# Tuning a nanobody against a DUF721 domain-containing protein

The target is a DUF721 domain-containing protein from Pasteurellaceae, possibly a single domain of it. Nothing here is measured: every structure and outcome is a computed prediction.

Target sequence: MKNNTIKNISDILESSSLSRIVLRANELNSIDKKLQHLLPTEYLGCYRLINLVNNQLVFEVQNATVYRSLQLNQLQLLKLIQCQFPDILQLKFKINPNFQSTK

Starting nanobody: QVQLVESGGGLVQPGGSLRLSCAASGFSLRTASSSWVRQAPGEGFEWVSSINSRGDTLDGDSAKGRFTTSRDDAKNTLYLQMSNLQPEDTGVYYCATFHPVGPGLGPLSWGQGTQVTVSS

Backbone model:
């Protein structure tokens, strides 16, 4: 379960908690930006980066075809990601049957 | 039979310039996302830059301000224009590409590399 929800204003105003939330969001955004340049443009609407947990990068994917394509390329994709983000050790892909590309 | 062939490496003095080429065959670079990576002696791979199918580039920290990535779709060739080269830029430079194969994603393609040596 991704924990990106801020529950109340007191939690937001606590500087240590806010700093960790901002650092986490920036890290995921940086990885997502690199992914958008590693994969063909047609794939940008077919997956969503949803979390980084225990050095594992978690993706939600549109369907089984996208899942299979990314799974088959998992090791090489991880190698390219690690060129900039060496602490990422594993990729995980989950199919979401209700996945909708945003219009 | 997908093939990527890098060229244009060589020996240059610090402050010099080189243009690397990566000629692709068996697929169109226009549909692909391509990256330059390098490996210094005894070190791991370092990402230099990427260019997506729309032609948008993203540069690594080592490339900003000094290197320019481009693509010539008519020649199916990727370029890396390097300027103000320093000894730290010494290494083997590879192009690496993901391209579509039908509805799926083909395996990562990459070449044998081209040597760049910056020495004084």
């Amino acid at each position: 379960m991704k924990n990106n929800t801020i529950k109340n204003i007191s939690d937001i105003l606590e500087s240590s908690s806010l700093s960790r939330i901002v650092l986490r969001a920036n890290e995921l955004n940086s990885i997502d930006k690199k992914l958008q340049h590693l994969l063909p443009t047609e794939y940008l609407g077919c997956y969503r980066l949803i979390n980084l947990v225990n050095n594992q990068l978690v993706f939600e994917v549109q369907n089984a075809t996208v899942y299979r394509s990314l799974q088959l390329n998992q090791l090489q994709l991880l190698k390219l990601i690690q060129c900039q983000f060496p602490d990422i050790l594993q990729l995980k892909f989950k199919i979401n049957p209700n996945f909708q590309s945003t219009k | 039979q997908v093939q990527l062939v890098e060229s244009g490496g060589g020996l240059v003095q610090p402050g010099g310039s080189l243009r690397l080429s990566c000629a692709a065959s068996g697929f169109s670079l226009r549909t692909a996302s391509s990256s330059w990576v390098r490996q210094a002696p005894g070190e791991g791979f370092e990402w230099v830059s990427s260019i997506n199918s729309r032609g948008d580039t993203l540069d690594g920290d080592s490339a900003k301000g000094r290197f320019t990535t481009s693509r010539d779709d008519a020649k199916n060739t990727l370029y890396l224009q390097m300027s103000n080269l320093q000894p730290e830029d010494t290494g083997v430079y590879y192009c690496a590409t993901f391209h579509p194969v039908g509805p799926g994603l083909g395996p990562l393609s990459w070449g044998q590399g081209t040597q760049v040596t910056v020495s004084s």

Numbering runs sequentially along each chain, without an antibody scheme.

The nanobody sits on a mostly helical surface. Its CDR1 residue S33 lies against target L38 and L39, its CDR2 gathers around target H37 and T41, and framework W47 meets target K34 and Q84. CDR3 stretches from target P40 and Y43 to the helix bearing N73, Q76, L77 and L80.

Each variant swaps binder residues in the baseline, the best design so far, and is compared with it.

## 1. T57R and L105M

T57 in CDR2 grazes target H37. L105 in CDR3 rests against target P40 and N73, and its backbone hydrogen-bonds to target Y43, S69 and N73. Were the binder to take on both swaps, the predicted result would be a loss of binding. No reliable pose emerges, so neither swap can be singled out, and both are dropped.

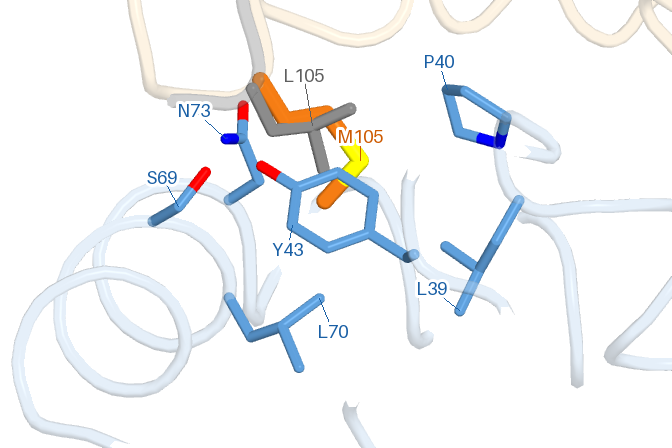
L105M near target P40, Y43, S69 and N73, with the old side chain gray, the new one orange and target residues blue. The close-ups each come from a single predicted structure, whose polar contacts are dashed; the text follows the consensus of the predictions, so the two can differ.

## 2. G104D and L108R

In CDR3, G104 brushes target Y43 and S69, while L108 leans on target Q76 and L80. This variant probably binds worse, by prediction, and is set aside. Its placement is uncertain, but either new charge could be costly beside these uncharged target residues.

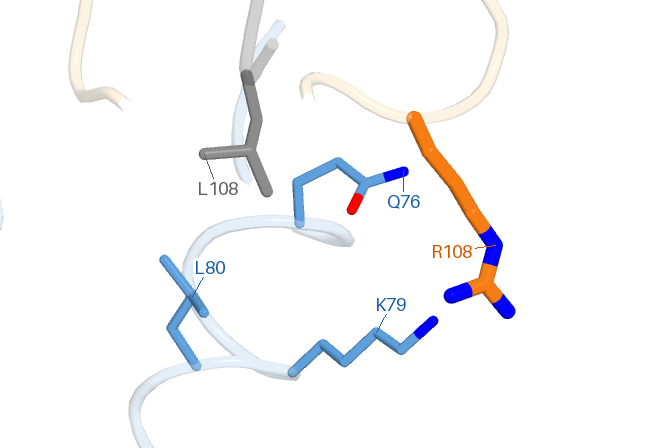
L108R, laid onto the baseline pose, with target Q76, K79 and L80.

## 3. S53W and L108I

S53 in CDR2 hydrogen-bonds to target T41, and L108 contacts target Q76 and L80. Against the baseline, predicted binding is weaker, so the pair is dropped. There is no dependable pose to inspect. Replacing a small hydrogen-bonding serine with bulky tryptophan is the more drastic change, making it the likelier cause.

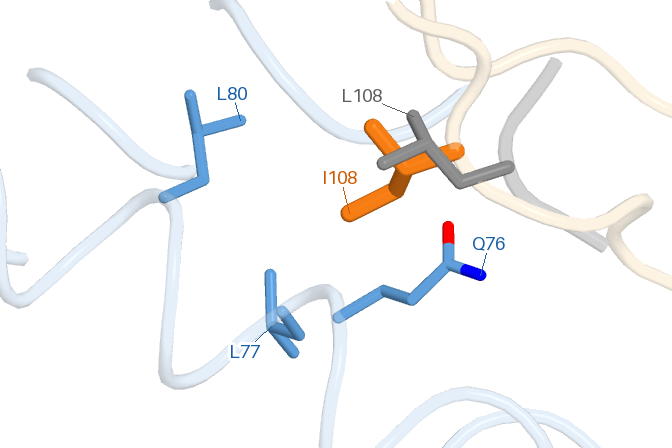
L108I with target Q76, L77 and L80.

## 4. L58Q and L108R

L58 in CDR2 lies against target K33 and H37, and L108 against target Q76 and L80. With both swaps, the binder would be expected to lose affinity, and the baseline stands. The complex is poorly defined. Both swaps make a nonpolar contact polar, which may weaken the two patches together.

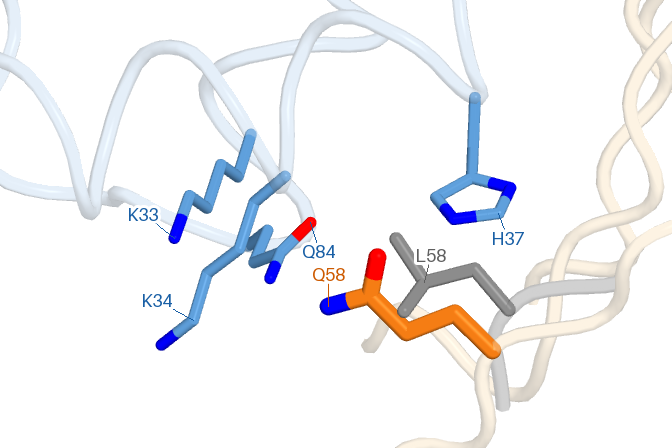
L58Q with target K33, K34, H37 and Q84.

## 5. T31D and D56Y

T31 in CDR1 only skims target P40, as D56 in CDR2 does target H37. The variant is predicted to bind worse and is discarded. It has no trustworthy pose, and such faint original contacts do not explain the loss.

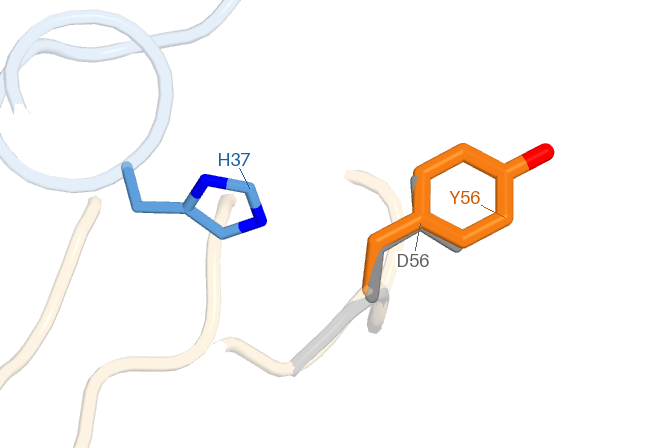
D56Y, laid onto the baseline pose, with target H37.

## 6. S33F and G104Y

S33 nestles against target L38 and L39 and hydrogen-bonds to the L39 backbone. G104 lightly contacts target Y43 and S69. Compared with the baseline, modelled binding is weaker, and neither swap stays. No clear pose results. Phenylalanine cannot make serine's side-chain hydrogen bond and may crowd that site, though the tyrosine could also be responsible.

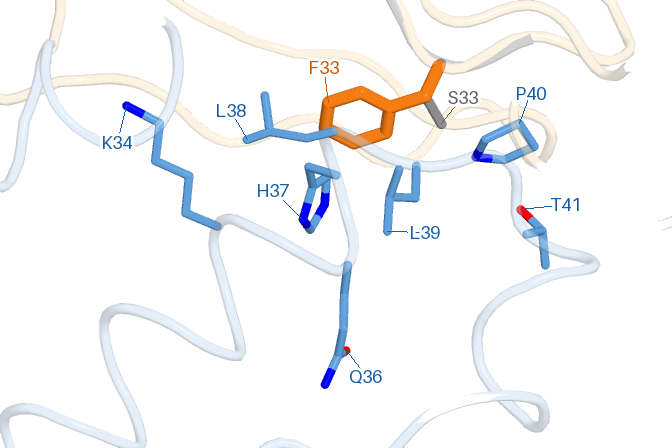
S33F, laid onto the baseline pose, with target H37, L38, L39 and P40.

## 7. P103W and G106T

In CDR3, P103 grazes target Y43 and T65, and G106 grazes target N73. Adopting these swaps would bring a predicted loss of binding, so they are left behind. The binder's position is unresolved. Proline restricts a backbone and glycine allows unusual turns, so replacing both may reshape the loop.

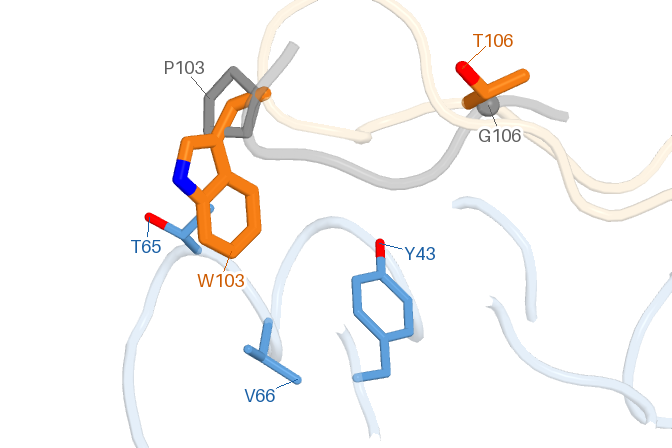
P103W and G106T with target Y43, T65 and V66.

## 8. F98S and P107S

F98 in CDR3 presses against target N73, L77 and L80, while P107 just reaches target N73. The double-serine variant is expected to bind worse and is dropped. Without a credible pose the cause is open, but serine would leave much of the ring's hydrophobic space unfilled.

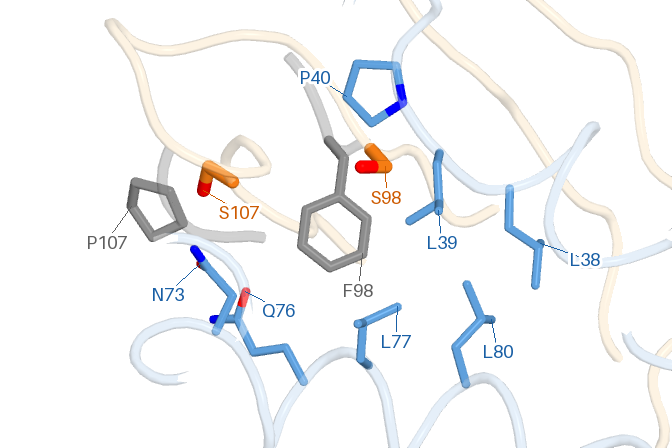
F98S and P107S with target L38, N73, L77 and L80.

## 9. S33T and L108M

S33 contacts target L38 and L39, with its hydrogen bond to the L39 backbone, and L108 contacts target Q76 and L80. Relative to the baseline, predicted binding is about equivalent, so the baseline stays.

T33 keeps the hydrogen bond and adds target H37. M108 holds target L80 and makes a backbone hydrogen bond to target N73, while losing the packing with Q76. Elsewhere, CDR3 gains contacts as CDR2 and the framework lose some, so these conservative changes may balance out.

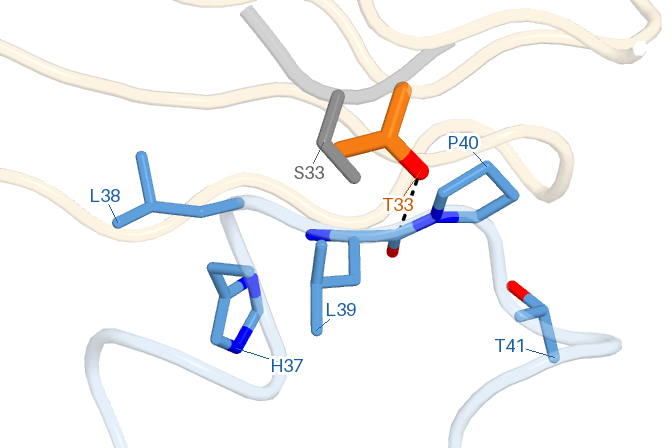
S33T with target H37, L38 and L39.

## 10. S35I and G104L

S35, at the end of CDR1, scarcely reaches target L38, and G104 brushes target Y43 and S69. Were the binder to take on this pair, the predicted result would be an improvement in binding. It becomes the baseline.

I35 fits against target L38 and L80, while L104 only skims target Y43, T65 and S69. Binder W47 trades target Q84 for L38, S50 gains a hydrogen bond to target H37, and S33 shifts its bond to the target L38 backbone. Isoleucine bridging the leucines is a plausible source of the gain, though neither swap is tried alone.

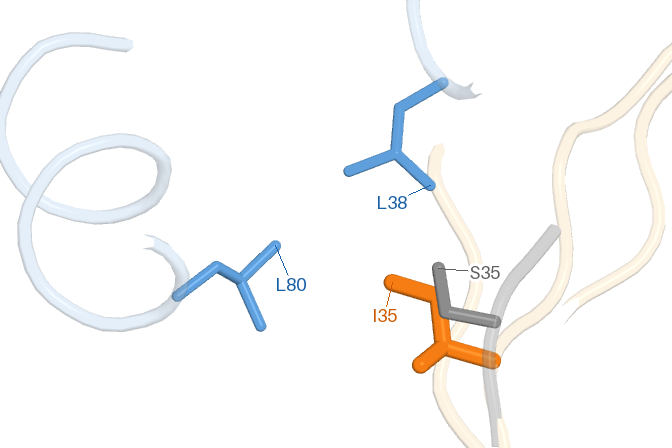
S35I with target L38 and L80.

## 11. R54L

R54 in CDR2 now makes only glancing contact with target Q36 and T41. The R54L variant is predicted to bind far worse and is rejected. No convincing pose remains, and the arginine's weak contacts do not explain so large a drop.

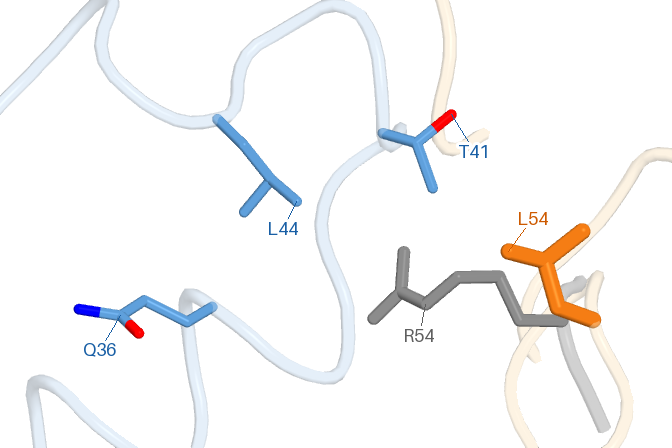
R54L, laid onto the baseline pose, with target Q36, T41 and L44.

## 12. R54S

The same arginine, at the edge of target Q36 and T41, becomes serine. Against the baseline, computed binding is roughly equivalent, and R54 is retained. S54 has no lasting target contact, and binder N52 loses a hydrogen bond to target H37. Arginine thus seems dispensable, and the previous loss may reflect leucine being unsuited to this peripheral spot.

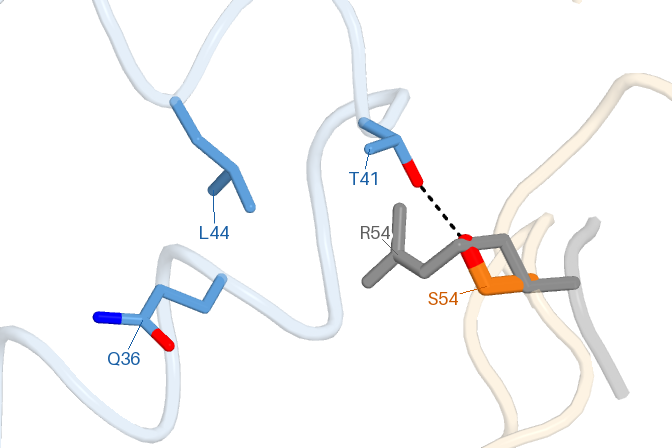
R54S with target Q36, T41 and L44.

## 13. L108F

L108 still rests against target Q76 and L80. With phenylalanine here, the binder would be expected to lose affinity, so leucine stays. F108 reaches the same target residues, so the contacts alone give no explanation. A flat, rigid ring may fit this helix surface less well than an aliphatic chain.

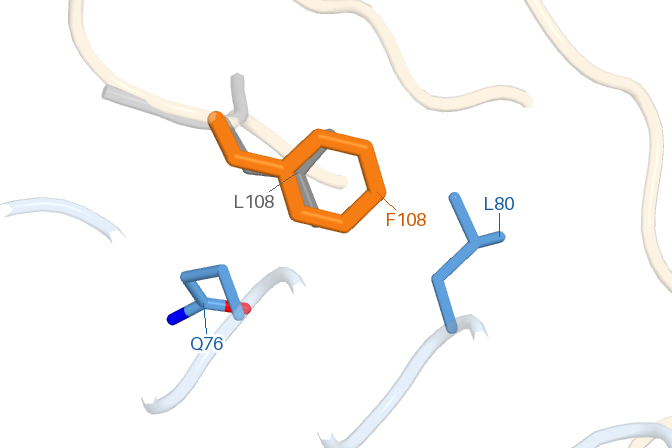
L108F with target Q76 and L80.

## 14. L58K and P103V

L58 now lies against target K34 and H37, and P103 brushes target Y43. This variant is modelled as binding far worse and is discarded. Its pose is unreliable. Lysine may be repelled by target K33 and K34, and losing the proline may loosen CDR3.

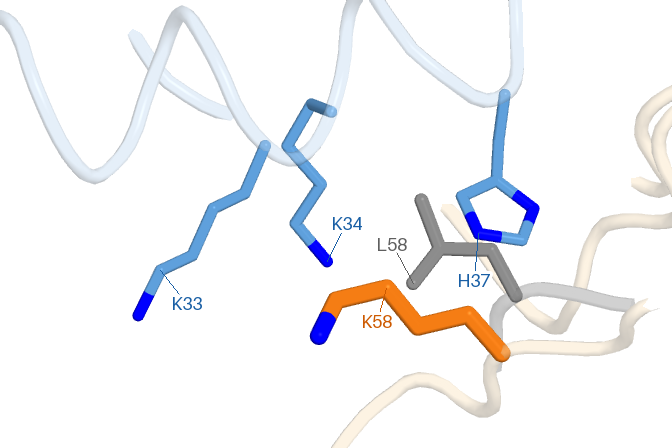
L58K with target K33, K34 and H37.

## 15. F98P and L108Y

F98 contacts target L77 and L80, next to L108 on target Q76 and L80. Compared with the baseline, predicted binding is much weaker, and both swaps are dropped. No firm pose is found. Proline removes the ring at 98 and constrains the backbone, while tyrosine may repeat the trouble phenylalanine had at 108.

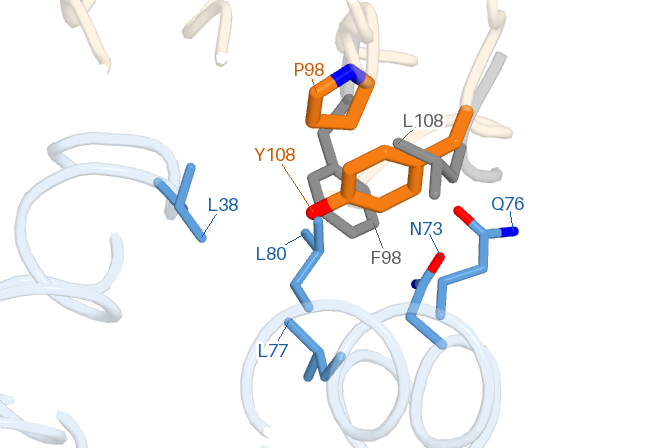
L108Y and F98P with target L38, Q76, L77 and L80.

## 16. P107Q

P107 makes only a passing contact with target N73. Were the binder to take on P107Q, the expected result would be better binding. The swap joins the baseline.

Q107 is just as loosely engaged with target N73, but its neighbours shift. Binder F98 moves from target L77 and L80 to L39 and P40, and L104 gains target E42, while N52 loses its hydrogen bond to target H37. The benefit is probably indirect, with proline's removal letting CDR3 settle differently.

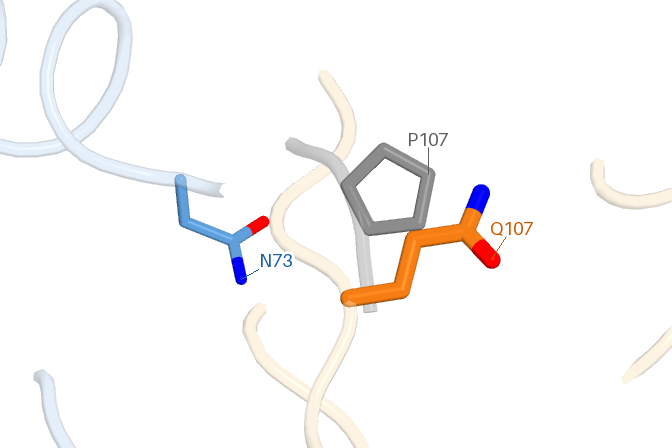
P107Q with target N73.

## 17. S50D and L104S

S50 in CDR2 now just grazes target H37. L104 sits against target E42, Y43, T65 and V66, with backbone hydrogen bonds to E42 and Y43. The variant probably binds worse, according to the prediction, and is not kept.

D50 hydrogen-bonds to target H37, and binder W47 regains target Q84, but S104 has only a backbone hydrogen bond to target S69. Losing the leucine's packing may outweigh those gains.

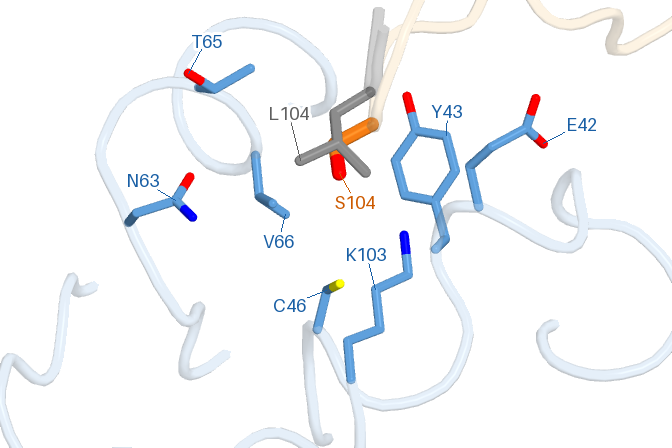
L104S with target E42, Y43, T65 and V66.

## 18. N52R and L108I

N52 in CDR2 skims target H37. L108 lies along target N73, Q76, L77 and L80, its backbone hydrogen-bonded to N73. Against the baseline, predicted binding is stronger, and both swaps are carried forward.

R52 rests against target H37, while I108 keeps the leucine's contacts. Binder S50 also closes on target H37, and W47 gains packing and a backbone-to-backbone hydrogen bond with target C83, although L105 leaves target T65. Arginine's longer reach may help, but the credit cannot be divided. Isoleucine's presence here also points to S53W as the problem in variant 3.

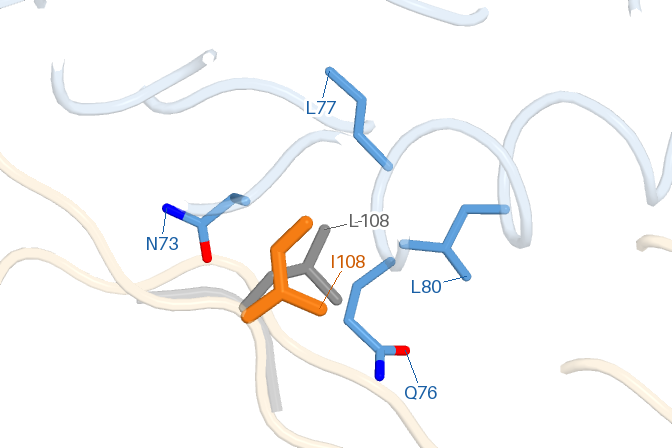
L108I with target N73, Q76, L77 and L80.

## The resulting design

The best design is variant 18, carrying S35I, N52R, G104L, P107Q and L108I. It is predicted to bind far better than the start, with a confidently modelled interface.

Final nanobody: QVQLVESGGGLVQPGGSLRLSCAASGFSLRTASSIWVRQAPGEGFEWVSSIRSRGDTLDGDSAKGRFTTSRDDAKNTLYLQMSNLQPEDTGVYYCATFHPVGPLLGQISWGQGTQVTVSS

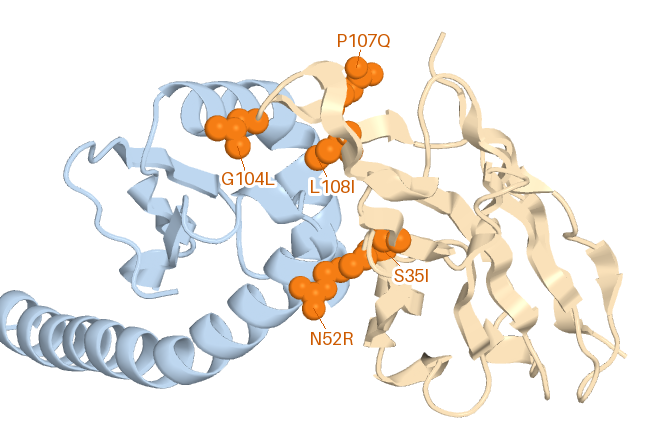
The final complex, with the target pale blue, the binder pale orange and the side chains that differ from the start as orange spheres.

## What this target wants from a binder

The predictions favor hydrophobic cover for the target's L38, L77 and L80. Binder I35 bridges L38 and L80, F98 covers L38 through P40, and an aliphatic residue at 108 follows the helix from N73 to L80. Framework W47 and W110 extend the contact to target C83 and K79.

Around target H37, the favored arrangement is binder S50, R52 and L58. Small hydroxyl side chains suit binder 33 and 53, which hydrogen-bond to the target's L39 backbone and T41. In CDR3, leucine at 104 meets target Y43 and V66, glutamine is preferred to proline at 107, and the backbone at 104, 106 and 108 supplies hydrogen bonds to target E42, Y43, S69 and N73.

The clearest swaps to avoid are leucine at binder 54 and phenylalanine at 108, each predicted to weaken binding on its own. Paired swaps give more tentative warnings against aromatics at 33 or 53, polar or positive residues at 58, arginine at 108, and giving up F98, P103 or L104.